Q: Two sequences to start. The target is RNA 2',3'-cyclic phosphodiesterase from Candidatus Roizmanbacteria: MQTFLAIDIPINMQSKLASQLRLIKEDYPQFSWVPKANFHITIRYFGEVNNVEKLKKKLDLALFDVPAFYLYSQGAGVFIQRRILLHILFQRQKTLEALAEKVDIAAEGVRYSENPPFVPHLTIARYKIPSRQQYLHLKKKLEHLDIDIEFPVDKVVLYQSIFHAQAPEYKQIAEFPLIKD
The binder is a nanobody, and this is its starting design: QVQLQESGGGLVQAGGSLRLSCAASERTSSISIMGWFRQGPGKEREFAAAISTLNGKTYYADSVKGRFTISRDNDKNTVYLQMNSLKPDDTAVYYCAADDFDDWEVVFFAKWYDYWGQGTQVTVSS

The predicted pose of the binder on its target:
């Protein structure tokens, strides 16, 4: 099954972000906008996992001592990996960086090992780049976009991605609570 | 421009096997994914399988997992679809598709692929 580890966005912050994006969505209806219910921050994509129970045990051992933390948005940006990936950035969080490293170590031997450096982000839209001018114009608009979300992270969630005609469905496989207080 | 040519389609009895091939006209850094979509009679085009040309990562629709195997020729810009235990429901035109993206969340959707072959008919008789 297609499997990934992620941070959920609280429902109230999903709604707040959707409201903050309303005007830019009207300006770019051609973008493939992520539904607010699918908002998440991917920690690691594992790909097709044959033994999910073994992965759960590895993650339990890797994450048992990770403290909860808080995330603060830091505007919107664009990754240029082959397509436009429009996303929300977050202020640096050392606990999240350490968590991602522990997950990478625990996933050693999982087939999908060639990942880019971990940059926490929340994907909000995708689009094929039609021209350099459109890309530069989008970057300027994003600089003036007022994004303001913040939330506690007290668990991470292992998901199955289920393929549907219009968008993936994410089905929870397991939770990994973080240490509060 | 990348051009894709499928081959290997045909008529086979249920439980049989076929191997499809798709050759790309040139190898470029602008192709990161190659795969197969299929369209059965009266149905919409649906994802079957894909393989990353960068790292060999494979993706399968649930309907074909365990029966179909996608692979690539490291030297020849060619991908193969080995189709085993074929069922009448596998009857479709099979289209090779390719594109320049590295996003596992959208690999299953035809709209993200710019390059398409002409299709090859696979017919599975009962």
């Amino acid at each position: 099954m297609q499997t990934f580890l992620a941070i959920d966005i609280p429902i109230n912050m999903q709604s707040k972000l959707a409201s903050q994006l309303r005007l830019i969505k009207e300006d770019y209806p051609q973008f493939s906008w992520v539904p607010k219910a699918n908002f998440h921050i991917t920690i690691r994509y594992f790909g097709e996992v044959n033994n999910v129970e073994k992965l759960k045990k590895k993650l339990d051992l890797a994450l048992f001592d990770v403290p909860a933390f808080y995330l603060y948005s830091q505007g919107a940006g664009v990754f240029i990996q082959r397509r436009i990936l429009l996303h929300i950035l977050f202020q640096r969080q050392k606990t999240l960086e350490a968590l991602a490293e522990k997950v990478d170590i625990a996933a050693e031997g999982v087939r999908y090992s060639e990942n880019p450096p971990f940059v926490p982000h929340l994907t909000i839209a995708r689009y094929k780049i039609p021209s350099r001018q459109q890309y530069l114009h989008l970057k300027k608009k994003l600089e003036h976009l007022d994004i303001d979300i913040e939330f506690p992270v007290d668990k991470v969630v292992l998901y199955q991605s289920i393929f549907h005609a219009q968008a993936p469905e994410y089905k929870q496989i397991a939770e990994f609570p973080l240490i509060k207080d | 421009q990348v051009q894709l040519q499928e081959s290997g389609g045909g008529l086979v009895q249920a439980g049989g096997s076929l191997r499809l091939s798709c050759a790309a006209s040139e190898r470029t850094s602008s192709i990161s994914i190659m795969g197969w979509f299929r369209q059965g009679p009266g149905k919409e085009r649906e994802f079957a399988a894909a393989i990353s040309t960068l790292n060999g990562k494979t993706y399968y629709a649930d309907s074909v997992k365990g029966r179909f195997t996608i692979s690539r020729d490291n030297d020849k810009n060619t991908v193969y679809l080995q189709m085993n235990s074929l069922k009448p429901d596998d009857t479709a035109v099979y289209y090779c598709a390719a594109d320049d993206f590295d996003d596992w969340e959208v690999v299953f959707f035809a709209k993200w692929y710019d390059y398409w072959g002409q299709g090859t008919q696979v017919t599975v008789s009962s």
Where does the one sit on the other?

A: Mostly through CDR3, on a target surface rich in arginine, lysine and aromatic residues. Binder acids Asp99, Asp100, Asp103, Glu105 and Asp114 pair with target Arg82, Arg83, Arg126 and Lys128. Binder Trp104 lies against target Phe4 and Tyr45, Phe108 and Phe109 meet Phe163, and Trp112 covers Ser32, Arg126, Tyr127 and Lys128. Numbering is sequential along each chain. The structures and binding effects discussed here are all computed predictions; none has been measured.

Q: Does the mutant with N55Y in CDR2 and D99Q in CDR3 leave binding intact?

A: Yes, it is predicted to be essentially untouched, so the working design stays as it is. Asn55 only grazes target Glu114, and Tyr55 only grazes Ser113. Asp99 has a salt bridge with Arg83; Gln99 keeps a hydrogen bond there. Trp112 also gains a backbone hydrogen bond to Arg83, which may help offset the lost charge.

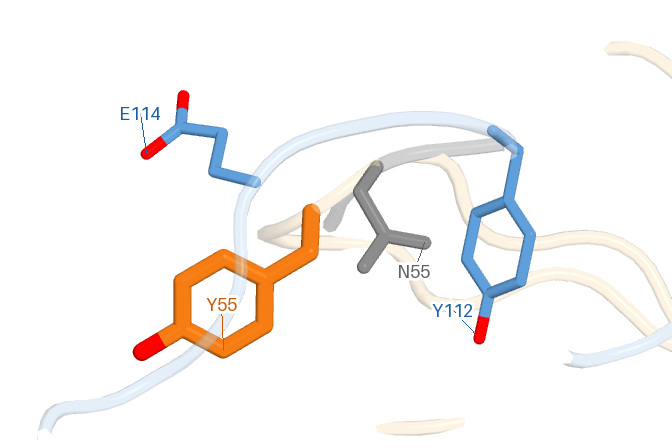
Close-up of N55Y with target Tyr112 and Glu114; the old side chain is gray, the new one orange and the target's residues blue. Throughout, dashed lines are the polar contacts of just the one model drawn; only those that persist from model to model count as bonds in the text.

Q: Would D99G plus E105H, both in CDR3, tighten or loosen the grip on the target?

A: Loosen it, by prediction, and neither swap is kept. Asp99 pairs with target Arg83, while Glu105 pairs with Arg126 and hydrogen-bonds to Tyr170. The model finds no reliable placement for the mutant, so its new contacts can't be read. Removing two acids that face arginines is a likely reason, but the pair can't be split.

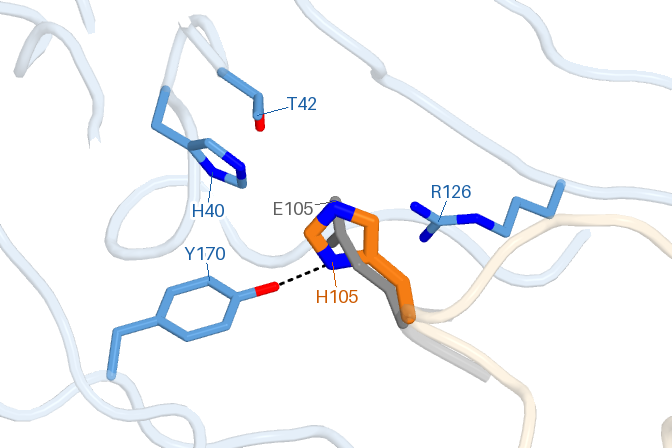
Close-up of E105H with target His40, Thr42, Arg126 and Tyr170.

Q: Good or bad for binding: W104H, E105N and D114S together in CDR3?

A: Bad, and by a large predicted margin; the working design is unchanged. Trp104 lies on target Phe4 and Tyr45, Glu105 holds Arg126 and Tyr170, and Asp114 pairs with Arg83 and Lys128. The mutant's pose is again too uncertain to show what replaces these. Two acids and a large aromatic go at once, which probably hurts, though the shares are unknown.

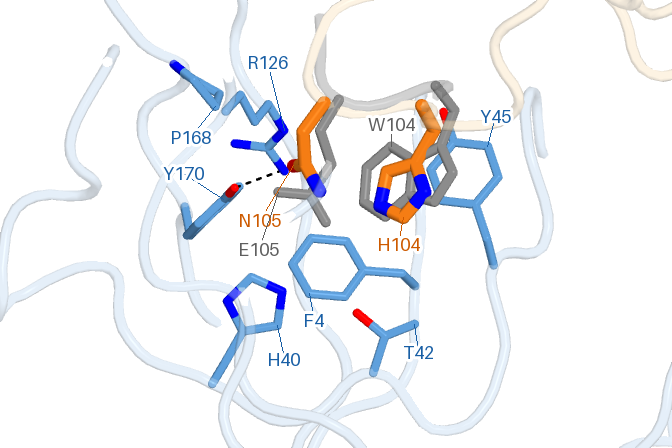
Close-up of E105N and W104H with target Phe4, His40, Thr42, Tyr45, Arg126, Pro168 and Tyr170.

Q: What is the expected affinity change for the F108H variant, a single CDR3 swap?

A: An increase, so F108H joins the working design. Phe108 touches target Gln2 and Phe163; His108 keeps only Phe163. Around it, Tyr59 and Val107 gain contact with Phe163 and Glu105 gains a hydrogen bond to His40, while Phe109 lets go of Phe163. Histidine is still aromatic but smaller and more polar, which may suit this mixed surface.

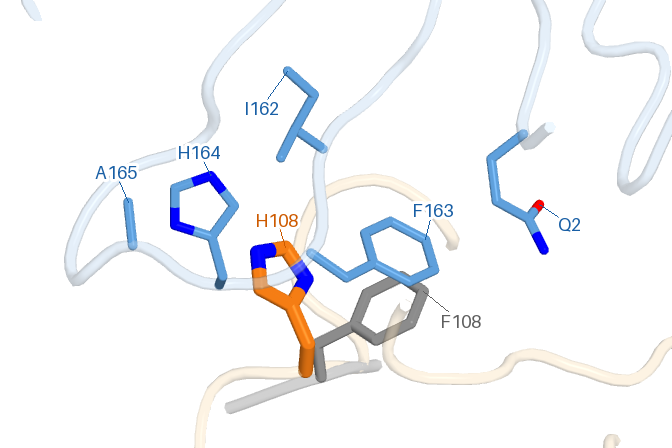
Close-up of F108H with target Gln2, Ile162, Phe163, His164 and Ala165.

Q: Does F109L, next door to His108, leave binding intact?

A: Yes, and it is predicted to improve it; F109L is carried forward. Phe109 touches target Gln166, Ala167 and Pro168, and Leu109 keeps the first two. His108 now hydrogen-bonds to the backbone of His164 and also touches His164 and Pro168. The smaller leucine may leave room for that.

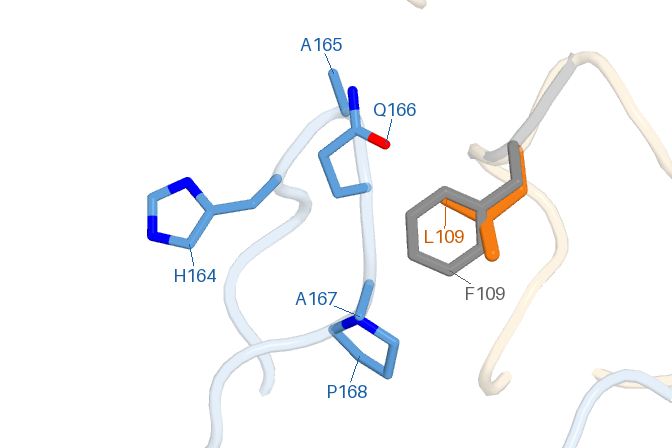
Close-up of F109L with target His164, Ala165, Gln166, Ala167 and Pro168.

Q: Would E105Q with H108L tighten or loosen the grip?

A: Loosen it, with a large predicted loss, so both are dropped. Glu105 has its salt bridge with target Arg126 and hydrogen bonds to His40 and Tyr170; His108 has Phe163, His164 and Pro168. The mutant's placement is unreliable. Glutamine lacks the charge for Arg126, and leucine's side chain can't hydrogen-bond to His164's backbone. Either could be to blame.

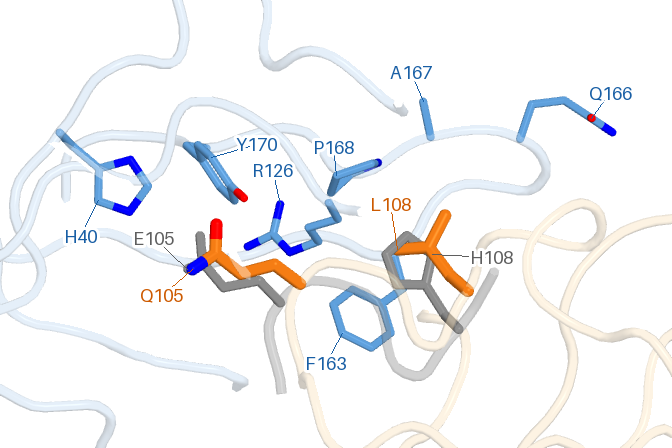
Close-up of E105Q and H108L with target His40, Arg126, Phe163, Gln166, Ala167, Pro168 and Tyr170.

Q: Good or bad for binding: F101K, D103H and Y113W, all in CDR3?

A: Bad, with binding predicted to be far weaker; none is kept. Phe101 sits against target Arg83, where Lys101 makes only marginal contact. Asp103 gives up its salt bridge with Arg126, and His103 touches Arg83 instead. Tyr113 has no steady contact, and Trp113 merely grazes Lys128. His108 and Leu109 lose contacts too. Putting lysine near arginine, and removing an acid, probably works against the charge match.

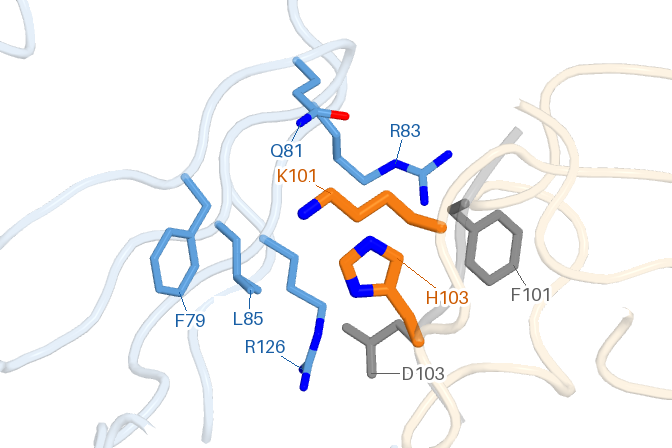
Close-up of F101K and D103H with target Phe79, Gln81, Arg83, Leu85 and Arg126.

Q: What is the expected affinity change for W104D alone?

A: A decrease, so Trp104 stays. It touches target Phe4 and Tyr45; Asp104 reaches only Tyr45. Glu105 gains a hydrogen bond to Thr42, but Asp100 loses its salt bridge with Arg82 and Val107 its contact with Phe163. A small charged side chain is likely a poor substitute for a broad aromatic one here.

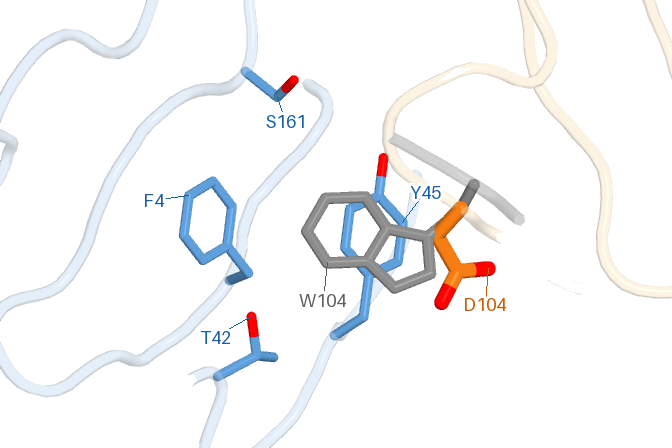
Close-up of W104D with target Phe4, Thr42, Tyr45 and Ser161.

Q: Does W104R, at the same position, leave binding intact?

A: No, it is predicted to impair binding badly, and the working design keeps Trp104. Arg104 stays on target Tyr45 and adds a hydrogen bond to Thr42, but loses Phe4. Glu105 drops its hydrogen bond to His40, and Leu109 its contact with Ala167. Arginine is long enough to reach, so the missing aromatic surface seems to matter more than length.

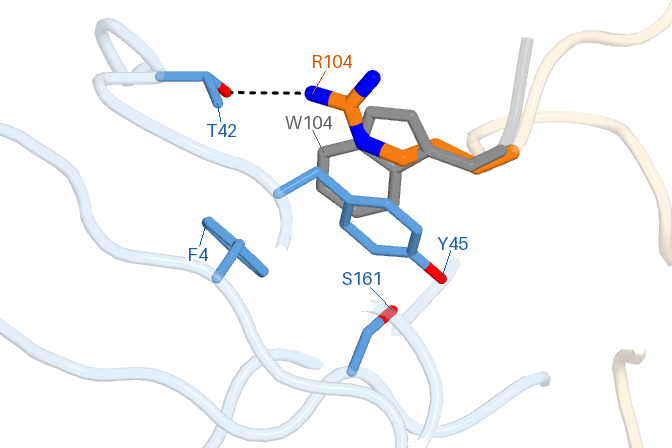
Close-up of W104R with target Phe4, Thr42, Tyr45 and Ser161.

Q: Would K57A in CDR2, with D100E and L109I in CDR3, tighten or loosen the grip?

A: Tighten it, by prediction, and all three enter the working design. Lys57 only grazes target Tyr45, and Ala57 touches nothing steadily. Glu100 keeps Asp100's salt bridge with Arg82, and Ile109 keeps Leu109's contacts with Gln166 and Ala167. Thr58 and Trp112 gain backbone hydrogen bonds to Gln2 and Arg83, while Lys111 loses one to Ser32. The contacts don't show which swap helps.

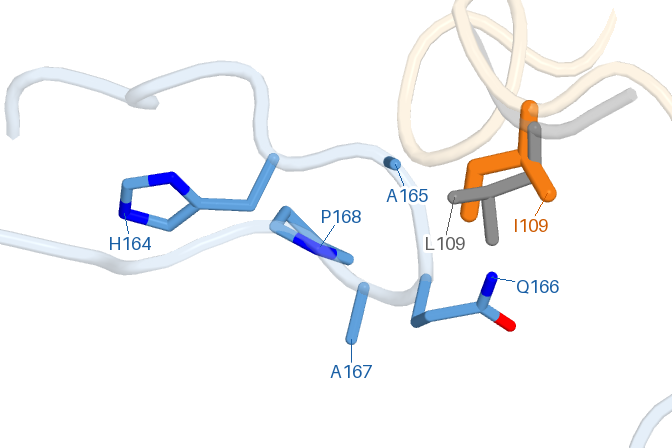
Close-up of L109I with target His164, Ala165, Gln166, Ala167 and Pro168.

Q: Good or bad for binding: Y59G in CDR2 with D99N in CDR3?

A: Good, according to the prediction, and both are carried forward. Tyr59 touches target Gln2, Tyr45 and Phe163, whereas Gly59 barely does. Asp99's salt bridges with Arg83 and Lys128 shrink to a marginal contact from Asn99. The whole pose shifts: Ser52 now hydrogen-bonds to Tyr45 and Leu54 meets Asn115, while Glu100 loses Arg82 and Trp104 loses Phe4 and Thr42. Glycine's small size may permit the shift, but the contacts don't fully explain the gain.

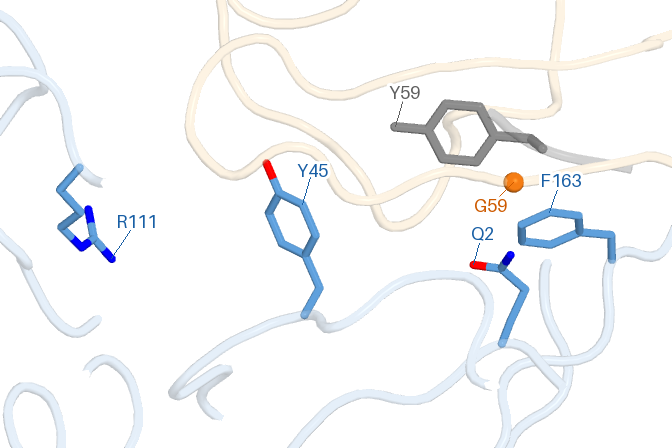
Close-up of Y59G with target Gln2, Tyr45, Arg111 and Phe163.

Q: What is the expected affinity change for W112E in CDR3?

A: A large decrease, so Trp112 remains. It spreads over target Ser32, Arg83, Arg126 and Tyr127. Glu112 keeps the backbone hydrogen bond to Arg83 and adds a salt bridge there, but loses the rest, and Ser52 and Leu54 lose their new contacts. One charge pair apparently can't replace that broad aromatic coverage.

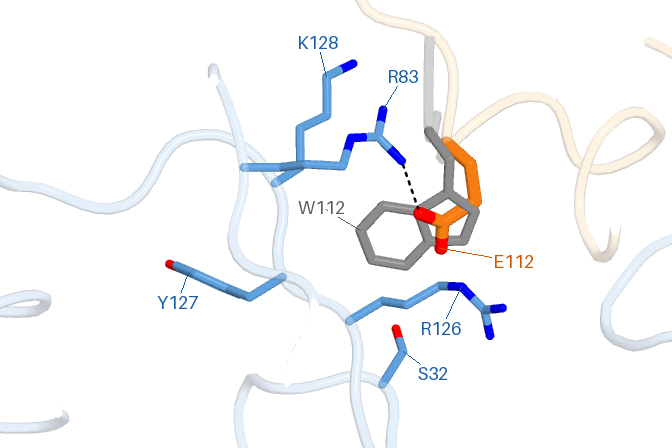
Close-up of W112E with target Ser32, Arg83, Arg126, Tyr127 and Lys128.

Q: Does E100D with F101Y leave binding intact?

A: Yes, predicted essentially untouched, and the working design stands. Residue 100 only grazes target Gln81 either way. Phe101 sits on Phe79 and Leu85; Tyr101 moves to Gln81 and Arg83, with a hydrogen bond to Arg83. Against that, Asp103 loses its salt bridge with Arg83 and Leu54 its contact with Asn115. Gains and losses may roughly cancel.

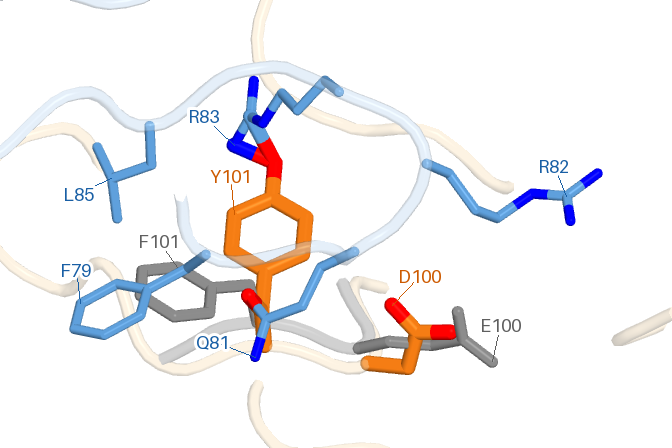
Close-up of F101Y and E100D with target Phe79, Gln81, Arg82, Arg83 and Leu85.

Q: Would F101Y, V106L and W112Y together tighten or loosen the grip?

A: Loosen it, with a large predicted loss; none is kept. Tyr101 holds Phe101's contacts with target Phe79 and Leu85, and Leu106 keeps Arg126 and adds Pro168. Tyr112 keeps Arg83 but loses Ser32, Arg126 and Tyr127, and Ser52 lets go of Tyr45. Tyrosine's smaller surface at 112 is the likeliest cause, though this mutant doesn't isolate it.

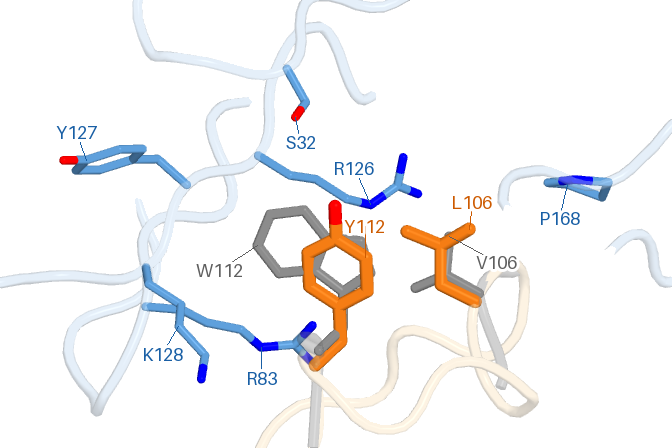
Close-up of W112Y and V106L with target Ser32, Arg83, Arg126, Tyr127, Lys128 and Pro168.

Q: Good or bad for binding: F101N and D102R, side by side in CDR3?

A: Bad, by prediction, so neither is kept. Phe101 gives up target Phe79 and Leu85, and Asn101 touches Ile84, with a backbone hydrogen bond to Arg83. Asp102 hydrogen-bonds to Tyr45; Arg102 touches Pro116 instead. Ser52 and Leu54 lose their contacts as well. A polar residue for a greasy one, and a reversed charge, both plausibly hurt.

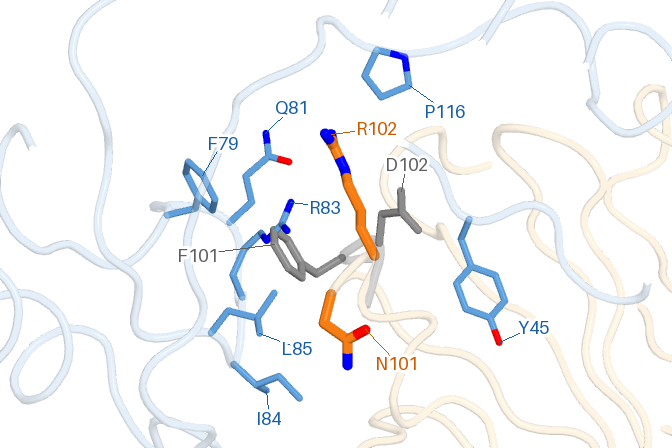
Close-up of F101N and D102R with target Tyr45, Phe79, Gln81, Arg83, Ile84, Leu85 and Pro116.

Q: Which design comes out best overall?

A: The one reached with Y59G and D99N, predicted to bind far better than the start. It differs from the start by K57A, Y59G, D99N, D100E, F108H and F109I: QVQLQESGGGLVQAGGSLRLSCAASERTSSISIMGWFRQGPGKEREFAAAISTLNGATGYADSVKGRFTISRDNDKNTVYLQMNSLKPDDTAVYYCAANEFDDWEVVHIAKWYDYWGQGTQVTVSS

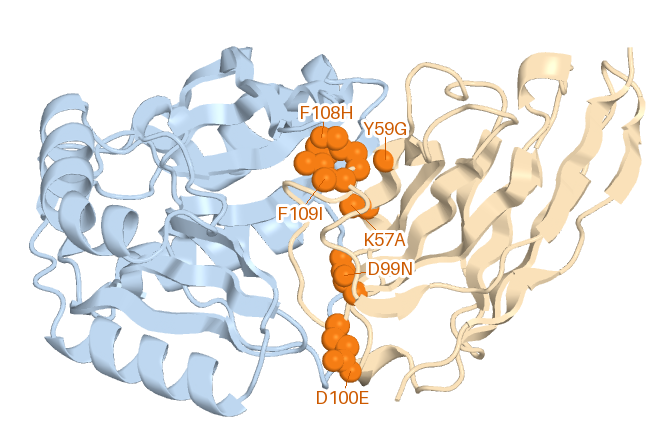
The whole final complex, target pale blue and binder pale orange, with the side chains that differ from the start as orange spheres.

Q: So what does this target want from a binder?

A: The predictions favor broad aromatics at two CDR3 positions. Trp112 covers target Ser32, Arg83, Arg126 and Tyr127, and Trp104 rests on Tyr45; single swaps to charged residues weaken both. Position 108 favors histidine, which meets Phe163 and hydrogen-bonds to the backbone of His164. Position 109 favors a mid-sized aliphatic over phenylalanine, with leucine supported on its own and isoleucine only in company.

Acids suit the arginine-rich patch, especially Glu105 and Asp103 near Arg83 and Arg126, though their replacements were only tried alongside other swaps. Not every acid is needed: Asp99 gives way to asparagine in a better design. Position 101 seems to want an aromatic, since tyrosine is tolerated in one pairing while lysine and asparagine appear only in weaker mutants. In CDR2, small residues at 57 and 59 are compatible with better predicted binding, again without isolated proof.

What to avoid is added positive charge in CDR3 facing the arginines, and trading Trp104 or Trp112 for a single new polar contact.